# Side-chain replacements in a minibinder for an HTH bat-type domain-containing protein

The target is an HTH bat-type domain-containing protein from a Euryarchaeota archaeon.

Target sequence: MMNGLFVSEGALFRTLHLSITAEEGHEVTATEVRDSFESVDFLCSLGAQNQTPMFMLKVVLKPGIVIDEITPTDVFEHIETMDLNGDVAIIQAHLGGPVFRAILQHRGCWLITPSRLTGTRLDITLRGLPEAVAQVRRHIRALSDTYTIHVTEQVDEEVTDLAPIRMPRRRREVLRTAIRKGYYDYPRGCTQGDVAKALSVKQSTVSEHLQRSEAEIIRKWSGL

Starting binder: QRNRFSDAFLNYLKFKGYVKQLKEQIRKEYKAYGGDEEELEDAIEELEEYYEEIFEEMLRRFRR

The two are predicted to dock like this:
């Protein structure tokens, strides 16, 4: 009961944006990462091995860098190249360091796009249970006492107005079918029963999915 | 010529295994807070879709 965020009104999951920079003479991440890549985009986490986090990354290589020749360290280790086209690659790699360990230490959240590392700045976006997100935030802010970093939190509202609404695949399929058949036209071009027949599902299934979709879209549009 | 389909399939299984682990972790944390299980399952679908979109993009690249 001490965590009012978890039981408060609003969405089940929260989104947290953190921007992390280092003071002069200090680094946001290890030198070998900075010297190898112009940028690193974090696509998703793949867990940890020996408590070293692993990620699927989209990287832009610096001139002359060959991924397979980057010397592995306790902070960075290339595991596998999924795609390479010019100076852009998609790789699996271990990324050590206190920020990434903090993200994976707290259960109930996961990293999503946009999350990006450049030479001077690390931006992370986390989605998950309110308490898990709060624990990661507290942990990362506490690192500023040890690592000479500056942590800035950006409020989700500006991103939410422009971000696509994410829905489960089945709910998206029901919504798309309803739109195509004119359910949301004035006057309506079909009934929920027509949508149900098109999808070979019960009308109650269509009703539930459409109600949930409408609620999510209306809340997001209205800012509530 | 490398067998890119076999590599893509093995990577898919690896990621699917991690997604299962992550869902179990989230369910465990959420159960401790006593929330609405139906709402949780809808939210977990969001996580699954996020990872599936990444996997589908990887599969498209392997077809090239």

All structures and effects reported here come from comparing computed models, and none is measured.

## Ile26Leu, Tyr30Glu and Glu46Lys

The starting binder is the initial reference, meaning the best design so far. In its first helix, Ile26 rests against target Phe13, Gly108, Trp110 and Leu129, and Tyr30 against target Leu12 and Leu129. Glu46, in the second helix, forms a salt bridge with target Arg127.

The predicted interaction between the target and this mutant suffers greatly, and the reference stands. No reliable binding position emerges. Reshaping a packed side chain, bringing charge to a nonpolar patch and reversing a salt-bridge charge could each contribute.

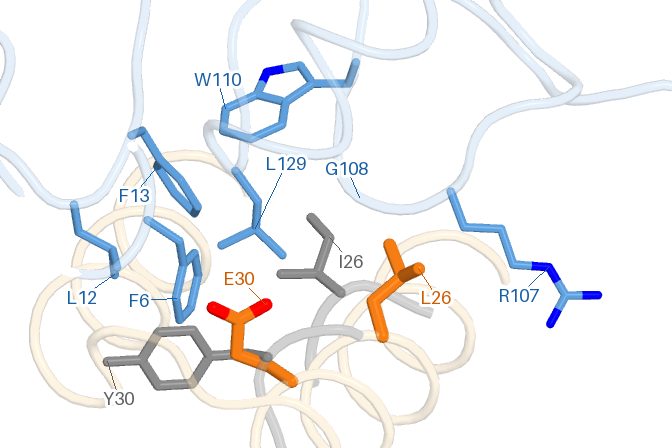
Ile26Leu and Tyr30Glu overlaid on the reference pose near target Leu12, Phe13, Trp110 and Leu129, with old side chains gray, new ones orange and target residues blue. The close-ups each come from a single predicted structure, whose polar contacts are dashed; the discussion ignores those that don't recur across predictions.

## Tyr18Leu, Gln25Lys and Glu46Ser

In the binder's first helix, Tyr18 lies along target strand residues Ser45, Leu46 and Gly47, and Gln25 touches target Arg107. Binder Glu46 pairs with target Arg127.

The predicted consequence is greatly weakened binding, so the replacements are dropped. The model again cannot place the binder confidently. Possible causes include the missing flat ring, repulsion between the lysine and target Arg107, and removal of the acidic partner of target Arg127.

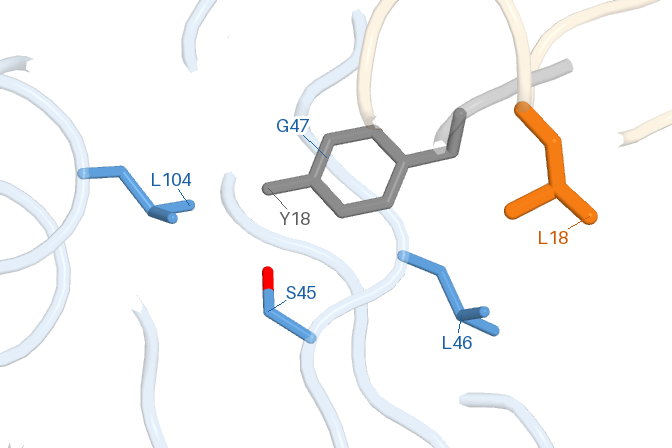
Tyr18Leu overlaid on the reference pose beside target Ser45, Leu46 and Gly47.

## Glu39Asp

Glu39, in the binder's second helix, contacts target loop residue Leu12.

The binder with Glu39Asp is predicted to be comparable to the reference, which is retained. The shorter aspartate leaves target Leu12 and forms a salt bridge with target Arg212. The exchange appears roughly even, suggesting that either acid serves here.

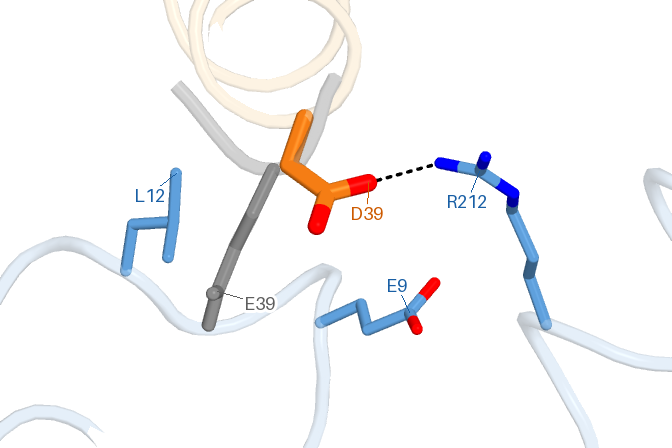
Glu39Asp with target Glu9, Leu12 and Arg212.

## Phe62Leu

Phe62, near the end of the binder's second helix, sits against target strand residue Met82.

With Phe62Leu, binding is expected to increase, and this mutant becomes the reference. The leucine only grazes target Met82, and binder Arg61 now lies near the similarly charged target Lys58. These contacts do not explain the gain, although an aromatic ring is evidently unnecessary here.

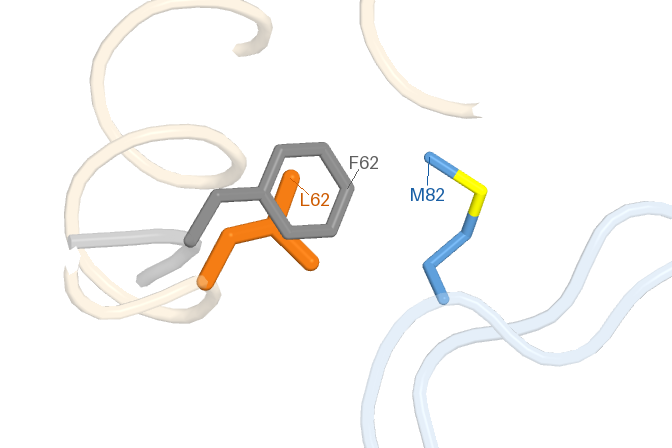
Phe62Leu beside target Met82.

## Arg61Tyr

Binder Arg61, in the second helix, packs against target Asp83 and Ile90, forms a salt bridge with that aspartate and lies near target Lys58.

Arg61Tyr is expected to lower affinity sharply and is not kept. Tyrosine retains the packing but cannot form the salt bridge, and binder Met58 loses contact with target Ile90. A flexible, positive side chain may suit this site better than a neutral ring, despite the nearby lysine.

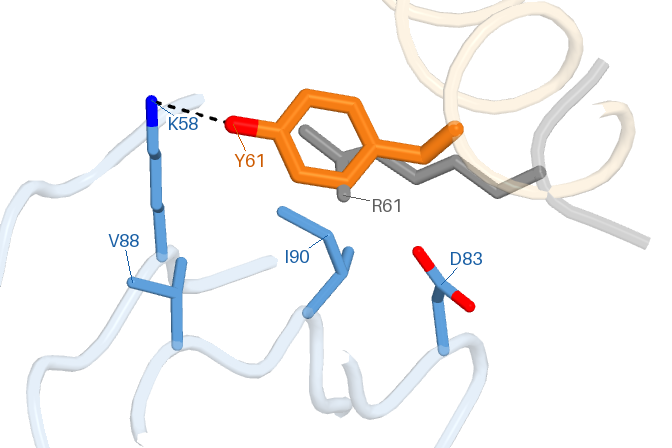
Arg61Tyr with target Lys58, Asp83, Val88 and Ile90.

## Gln25Ile, Tyr51Phe and Leu62Met

Binder Gln25 touches target Arg107, and binder Leu62 grazes target Met82. Tyr51, in the second helix, contacts target Cys44 and hydrogen bonds to the backbone of target Ser45.

According to the model, the combination likely diminishes binding substantially, leaving the reference unchanged. Ile25 and Met62 keep their predecessors' contacts. Phe51 touches target Cys44 and Trp110 but has no hydroxyl for the backbone bond. That loss is a plausible cause, though it is not isolated and several other contacts also change.

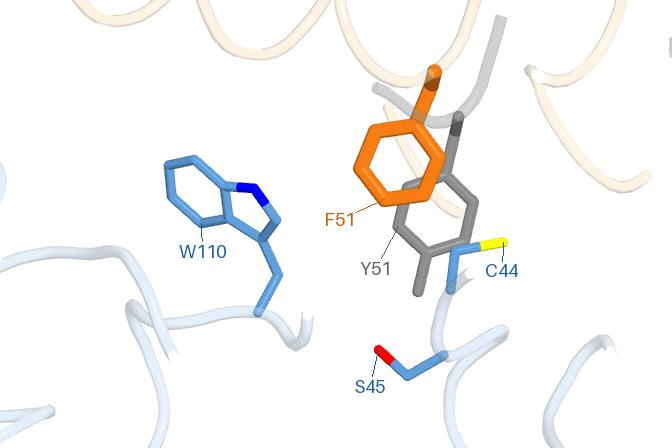
Tyr51Phe with target Cys44, Ser45 and Trp110.

## Tyr33Lys, Tyr50Asp and Met58Val

Tyr33, in the binder's first helix, touches target Glu131. In the second helix, Tyr50 hydrogen bonds to the backbone of target Leu43 and Thr113 and packs against target Leu43 and Ile112. Binder Met58 contacts target Met82 and Ile90.

The modelled interaction suffers severely, and the mutant is discarded. The binder shifts position, with Lys33 pairing with target Glu131, Asp50 pairing with target Arg166, and Val58 keeping the methionine's partners. The new salt bridges may be poor compensation for the bonds and packing of Tyr50.

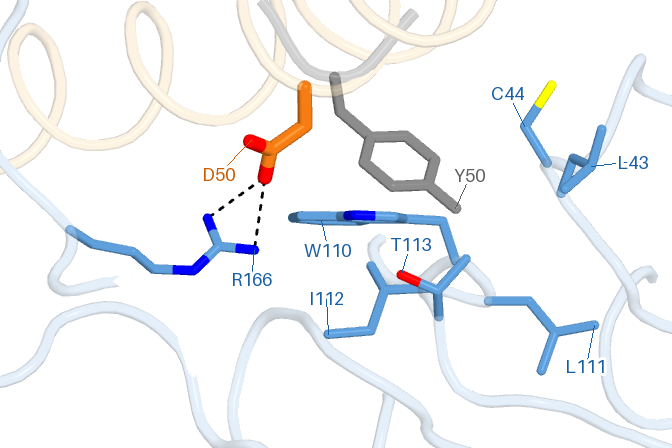
Tyr50Asp with target Leu43, Ile112, Thr113 and Arg166.

## Asp7Lys, Gly35Lys and Tyr50Asp

Asp7, early in the binder's first helix, lies near the similarly charged target Glu80. Binder loop residue Gly35 has no consistent contact, while binder Tyr50 engages target Leu43, Ile112 and Thr113.

The computed consequence is much weaker binding, and the reference stands. Lys7 brushes target Glu80 and Thr81, but neither Lys35 nor Asp50 finds a stable partner. Suspicion falls on Tyr50Asp, which this mutant shares with the previous one.

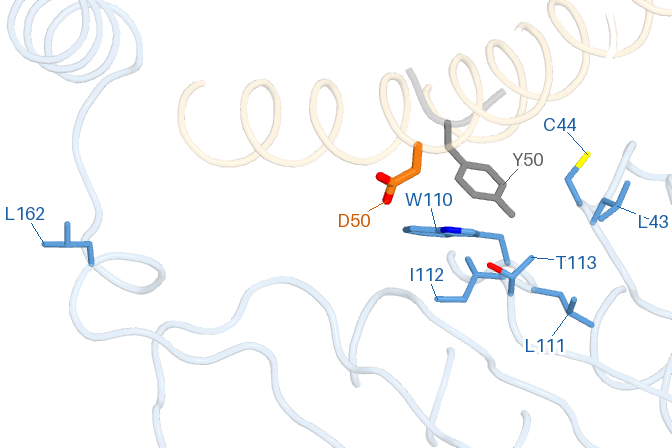
Tyr50Asp with target Leu43, Trp110, Ile112 and Thr113.

## Tyr50Asp

Here the only change is to binder Tyr50, which links the backbone of target Leu43 and Thr113 and rests against target Ile112.

The binder with Tyr50Asp is predicted to be far weaker than the reference and is set aside. Its placement on the target becomes uncertain. This replacement alone therefore suffices for a large loss, probably because a short, charged side chain cannot supply the ring's packing or reach the same backbone groups.

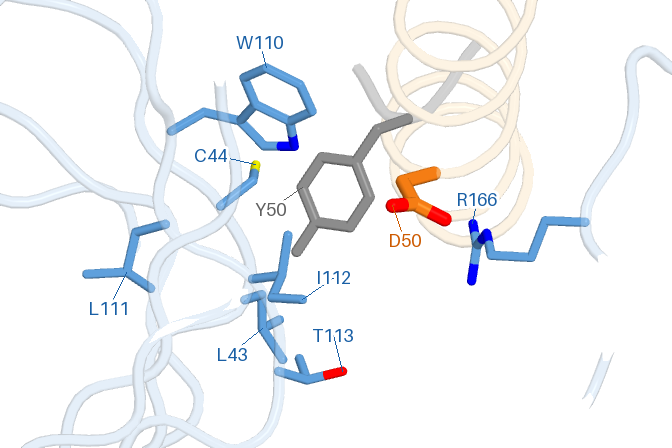
Tyr50Asp with target Leu43, Cys44, Ile112 and Thr113.

## Glu41Ala, Glu45Asp and Tyr50Arg

In the binder's second helix, Glu41 and Glu45 make no lasting contacts, whereas Tyr50 engages target Leu43, Ile112 and Thr113.

With these replacements, binding is expected to decrease markedly, and none is kept. No dependable pose is found. Arginine is long and can donate hydrogen bonds, but it may be no substitute for a neutral aromatic ring. The other two replacements cannot be excluded as contributors.

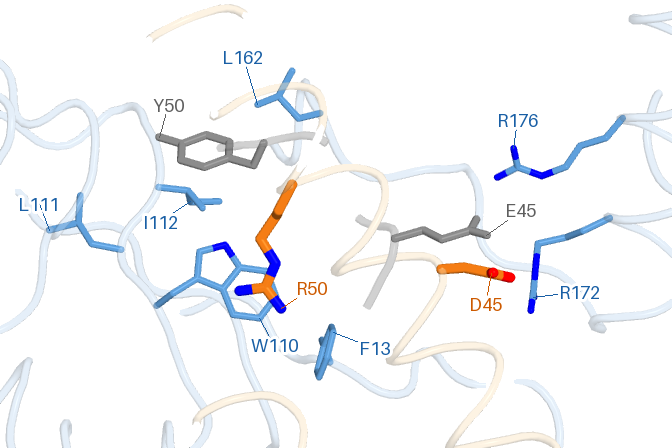
Tyr50Arg and Glu45Asp overlaid on the reference pose, with target Trp110, Ile112, Arg172 and Arg176.

## Arg4Lys, Asp7Lys and Leu62Met

At the start of the binder's first helix, Arg4 has no regular partner and Asp7 lies near target Glu80. Binder Leu62 lightly touches target Met82.

The combination is expected to raise affinity and becomes the reference. Lys4 remains free. Lys7 packs against target Glu80 and Met82 and hydrogen bonds to the backbone of target Thr81, while Met62 also settles against target Met82. Relief of charge repulsion and fuller packing could both help, despite some contacts lost elsewhere. Asp7Lys and Leu62Met each appeared earlier in a poorer mutant, showing how companion replacements can affect the verdict.

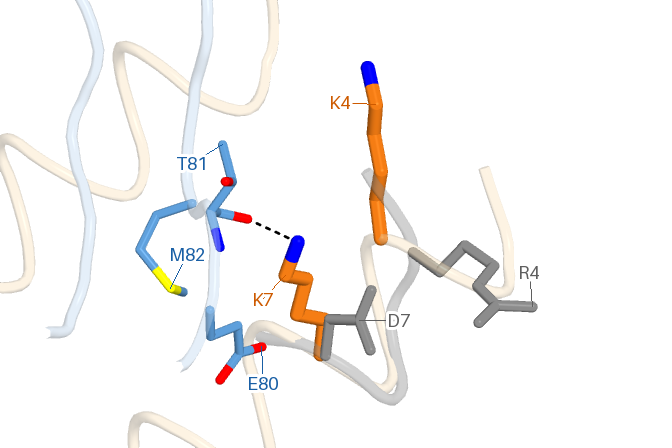
Asp7Lys and Arg4Lys with target Glu80, Thr81 and Met82, the old binder overlaid on the new pose.

## Asn11Ala, Phe15Met and Glu29Asp

In the binder's first helix, Asn11 touches target Met82 and hydrogen bonds to target Gln92. Binder Phe15 contacts target Cys44, Leu46 and Met56, and binder Glu29 contacts target Arg107.

The model indicates that these replacements likely enhance binding, and all are carried into the new reference. Ala11 skims target Met56, Met82 and Gln92, Met15 keeps only target Leu46, and Asp29 skims target Gly108 and Leu129. The sparser contacts do not account for the gain. Smaller or more flexible side chains may let the helix seat more easily.

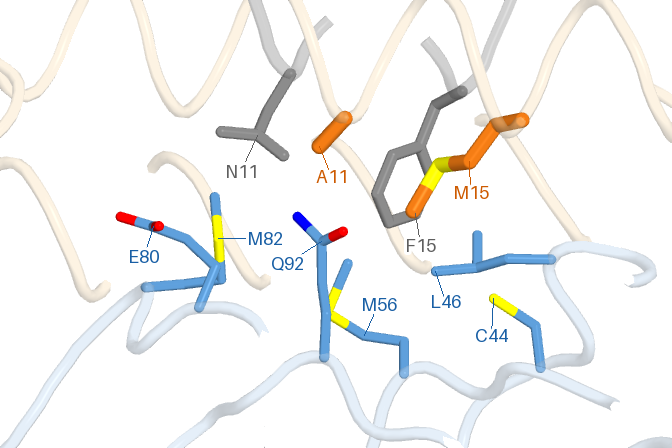
Phe15Met and Asn11Ala with target Leu46, Met56, Met82 and Gln92.

## Lys14Arg, Tyr18His and Leu47Phe

Lys14, in the binder's first helix, touches target Met54 and hydrogen bonds to target Gln92. Binder Tyr18 covers target Ser45, Leu46 and Gly47, and Leu47, in the second helix, contacts target Trp110.

The predicted interaction suffers, so the reference is retained. The new residues keep these partners, and Arg14 adds target Leu46. The contacts offer no clear explanation, although histidine provides less nonpolar surface and phenylalanine may crowd the tryptophan.

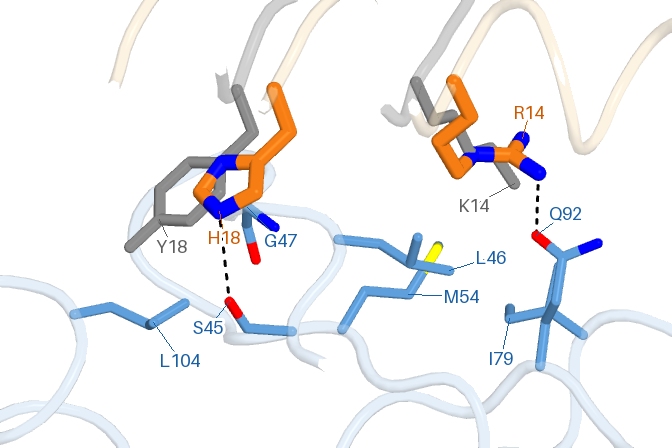
Tyr18His and Lys14Arg with target Ser45, Leu46, Gly47, Met54 and Gln92.

## Ala11Phe, Leu22Trp and Glu46Ser

Binder Ala11 skims target Met56, Met82 and Gln92. Leu22, in the first helix, contacts target Arg107 and Trp110, and binder Glu46 pairs with target Arg127.

The expected consequence is weakened binding, and the mutant is dropped. Phe11 packs against target Leu46, Met56, Met82 and Gln92, Trp22 against target Cys109 and Trp110, and Ser46 against target Phe13. Binder Lys7 loses target Met82. The added bulk may disturb the fit, or the missing salt bridge may outweigh the extra packing.

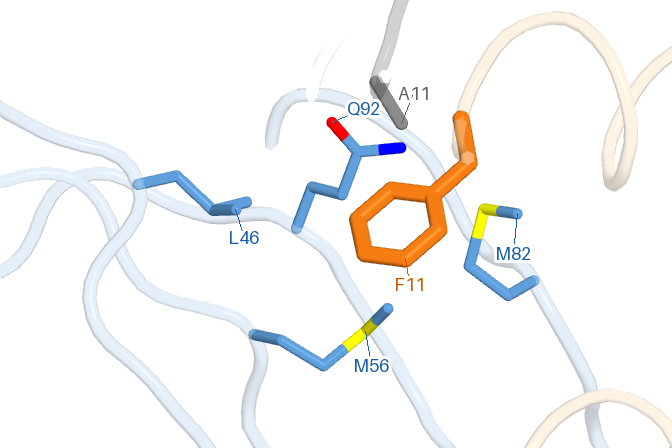
Ala11Phe with target Leu46, Met56, Met82 and Gln92.

## Lys7Arg, Gln25Val and Glu53Asp

Binder Lys7 forms a salt bridge with target Glu80, bonds to the backbone of target Thr81 and touches target Met82. Binder Gln25 contacts target Arg107, while Glu53, in the second helix, has no steady partner.

This binder is predicted to be comparable to the reference, which stays in place. Arg7 preserves the lysine's interactions and adds a backbone bond to target Met82. Val25 touches target Arg107 and Gly108, Asp53 remains free, and binder Ile26 loses target Gly108 and Trp110. Either long, basic residue seems acceptable at position 7, though gains and losses may cancel.

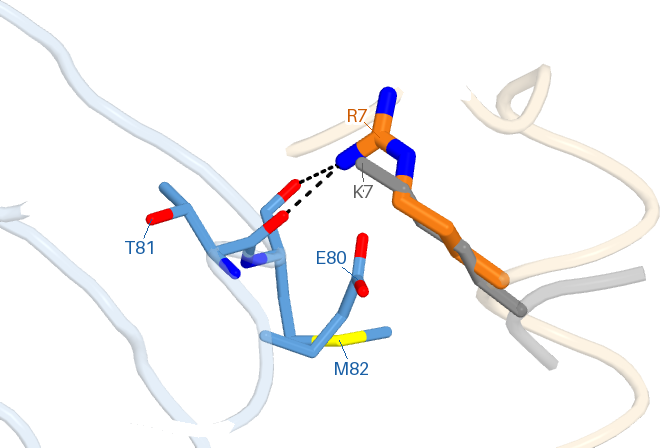
Lys7Arg with target Glu80, Thr81 and Met82.

## Gln21Lys, Glu46Ile and Arg61Tyr

Gln21, in the binder's first helix, brushes target Arg107. Binder Glu46 pairs with target Arg127, and binder Arg61 rests on target Ile90 near target Lys58.

Binding of this mutant is expected to fall far below that of the reference, which is retained. Lys21 finds no stable partner, Ile46 contacts target Arg166 and Met167, and Tyr61 contacts target Val88 and Ile90. Losing the Glu46 salt bridge may contribute. Arg61Tyr is also suspect from its earlier solo result, although Arg61 in this reference has no salt bridge to lose.

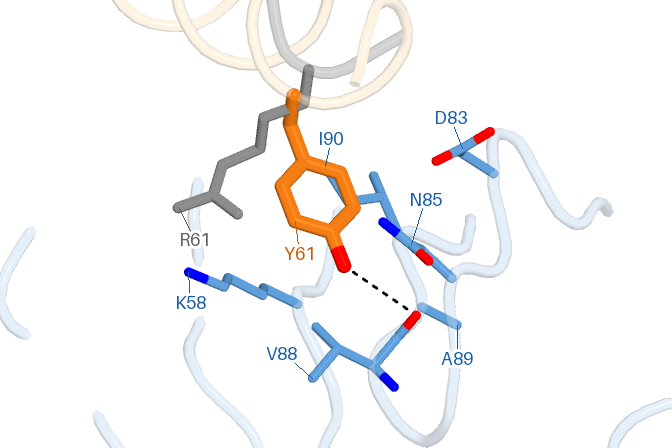
Arg61Tyr with target Lys58, Asp83, Val88 and Ile90, the old binder overlaid on the new pose.

## What the predictions favor

The best design carries Arg4Lys, Asp7Lys, Asn11Ala, Phe15Met, Glu29Asp and Phe62Met, the last by way of leucine. It has a confidently modelled interface and is predicted to bind far better than the starting binder.

Final binder: QRNKFSKAFLAYLKMKGYVKQLKEQIRKDYKAYGGDEEELEDAIEELEEYYEEIFEEMLRRMRR

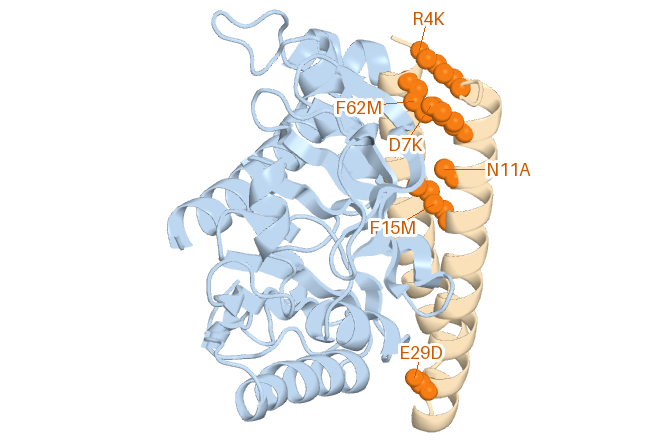
The final complex, with the target pale blue, the binder pale orange and side chains that differ from the start as orange spheres.

The predictions most clearly favor keeping binder Tyr50, which combines packing with bonds to the backbone of target Leu43 and Thr113, and binder Arg61 beside target Ile90. Evidence from combined replacements also favors tyrosines at binder positions 18 and 51 along target residues 44 to 47, and glutamate at position 46 opposite target Arg127.

Nonpolar packing carries much of the remaining interface. Binder Leu22, Ile26 and Leu47 surround target Trp110, Tyr30 and Ala43 meet target Leu12, and Met58 and Met62 meet target Met82. The best model pairs a long, basic side chain at binder position 7 with target Glu80 and binder Lys14 with target Gln92, and has alanine at position 11 and methionine at position 15.

The predictions argue against charge at binder position 50 and tyrosine at position 61. Less conclusively, they disfavor removing the acid at position 46, dropping the hydroxyl at position 51, or adding aromatic bulk at positions 11, 22 and 47.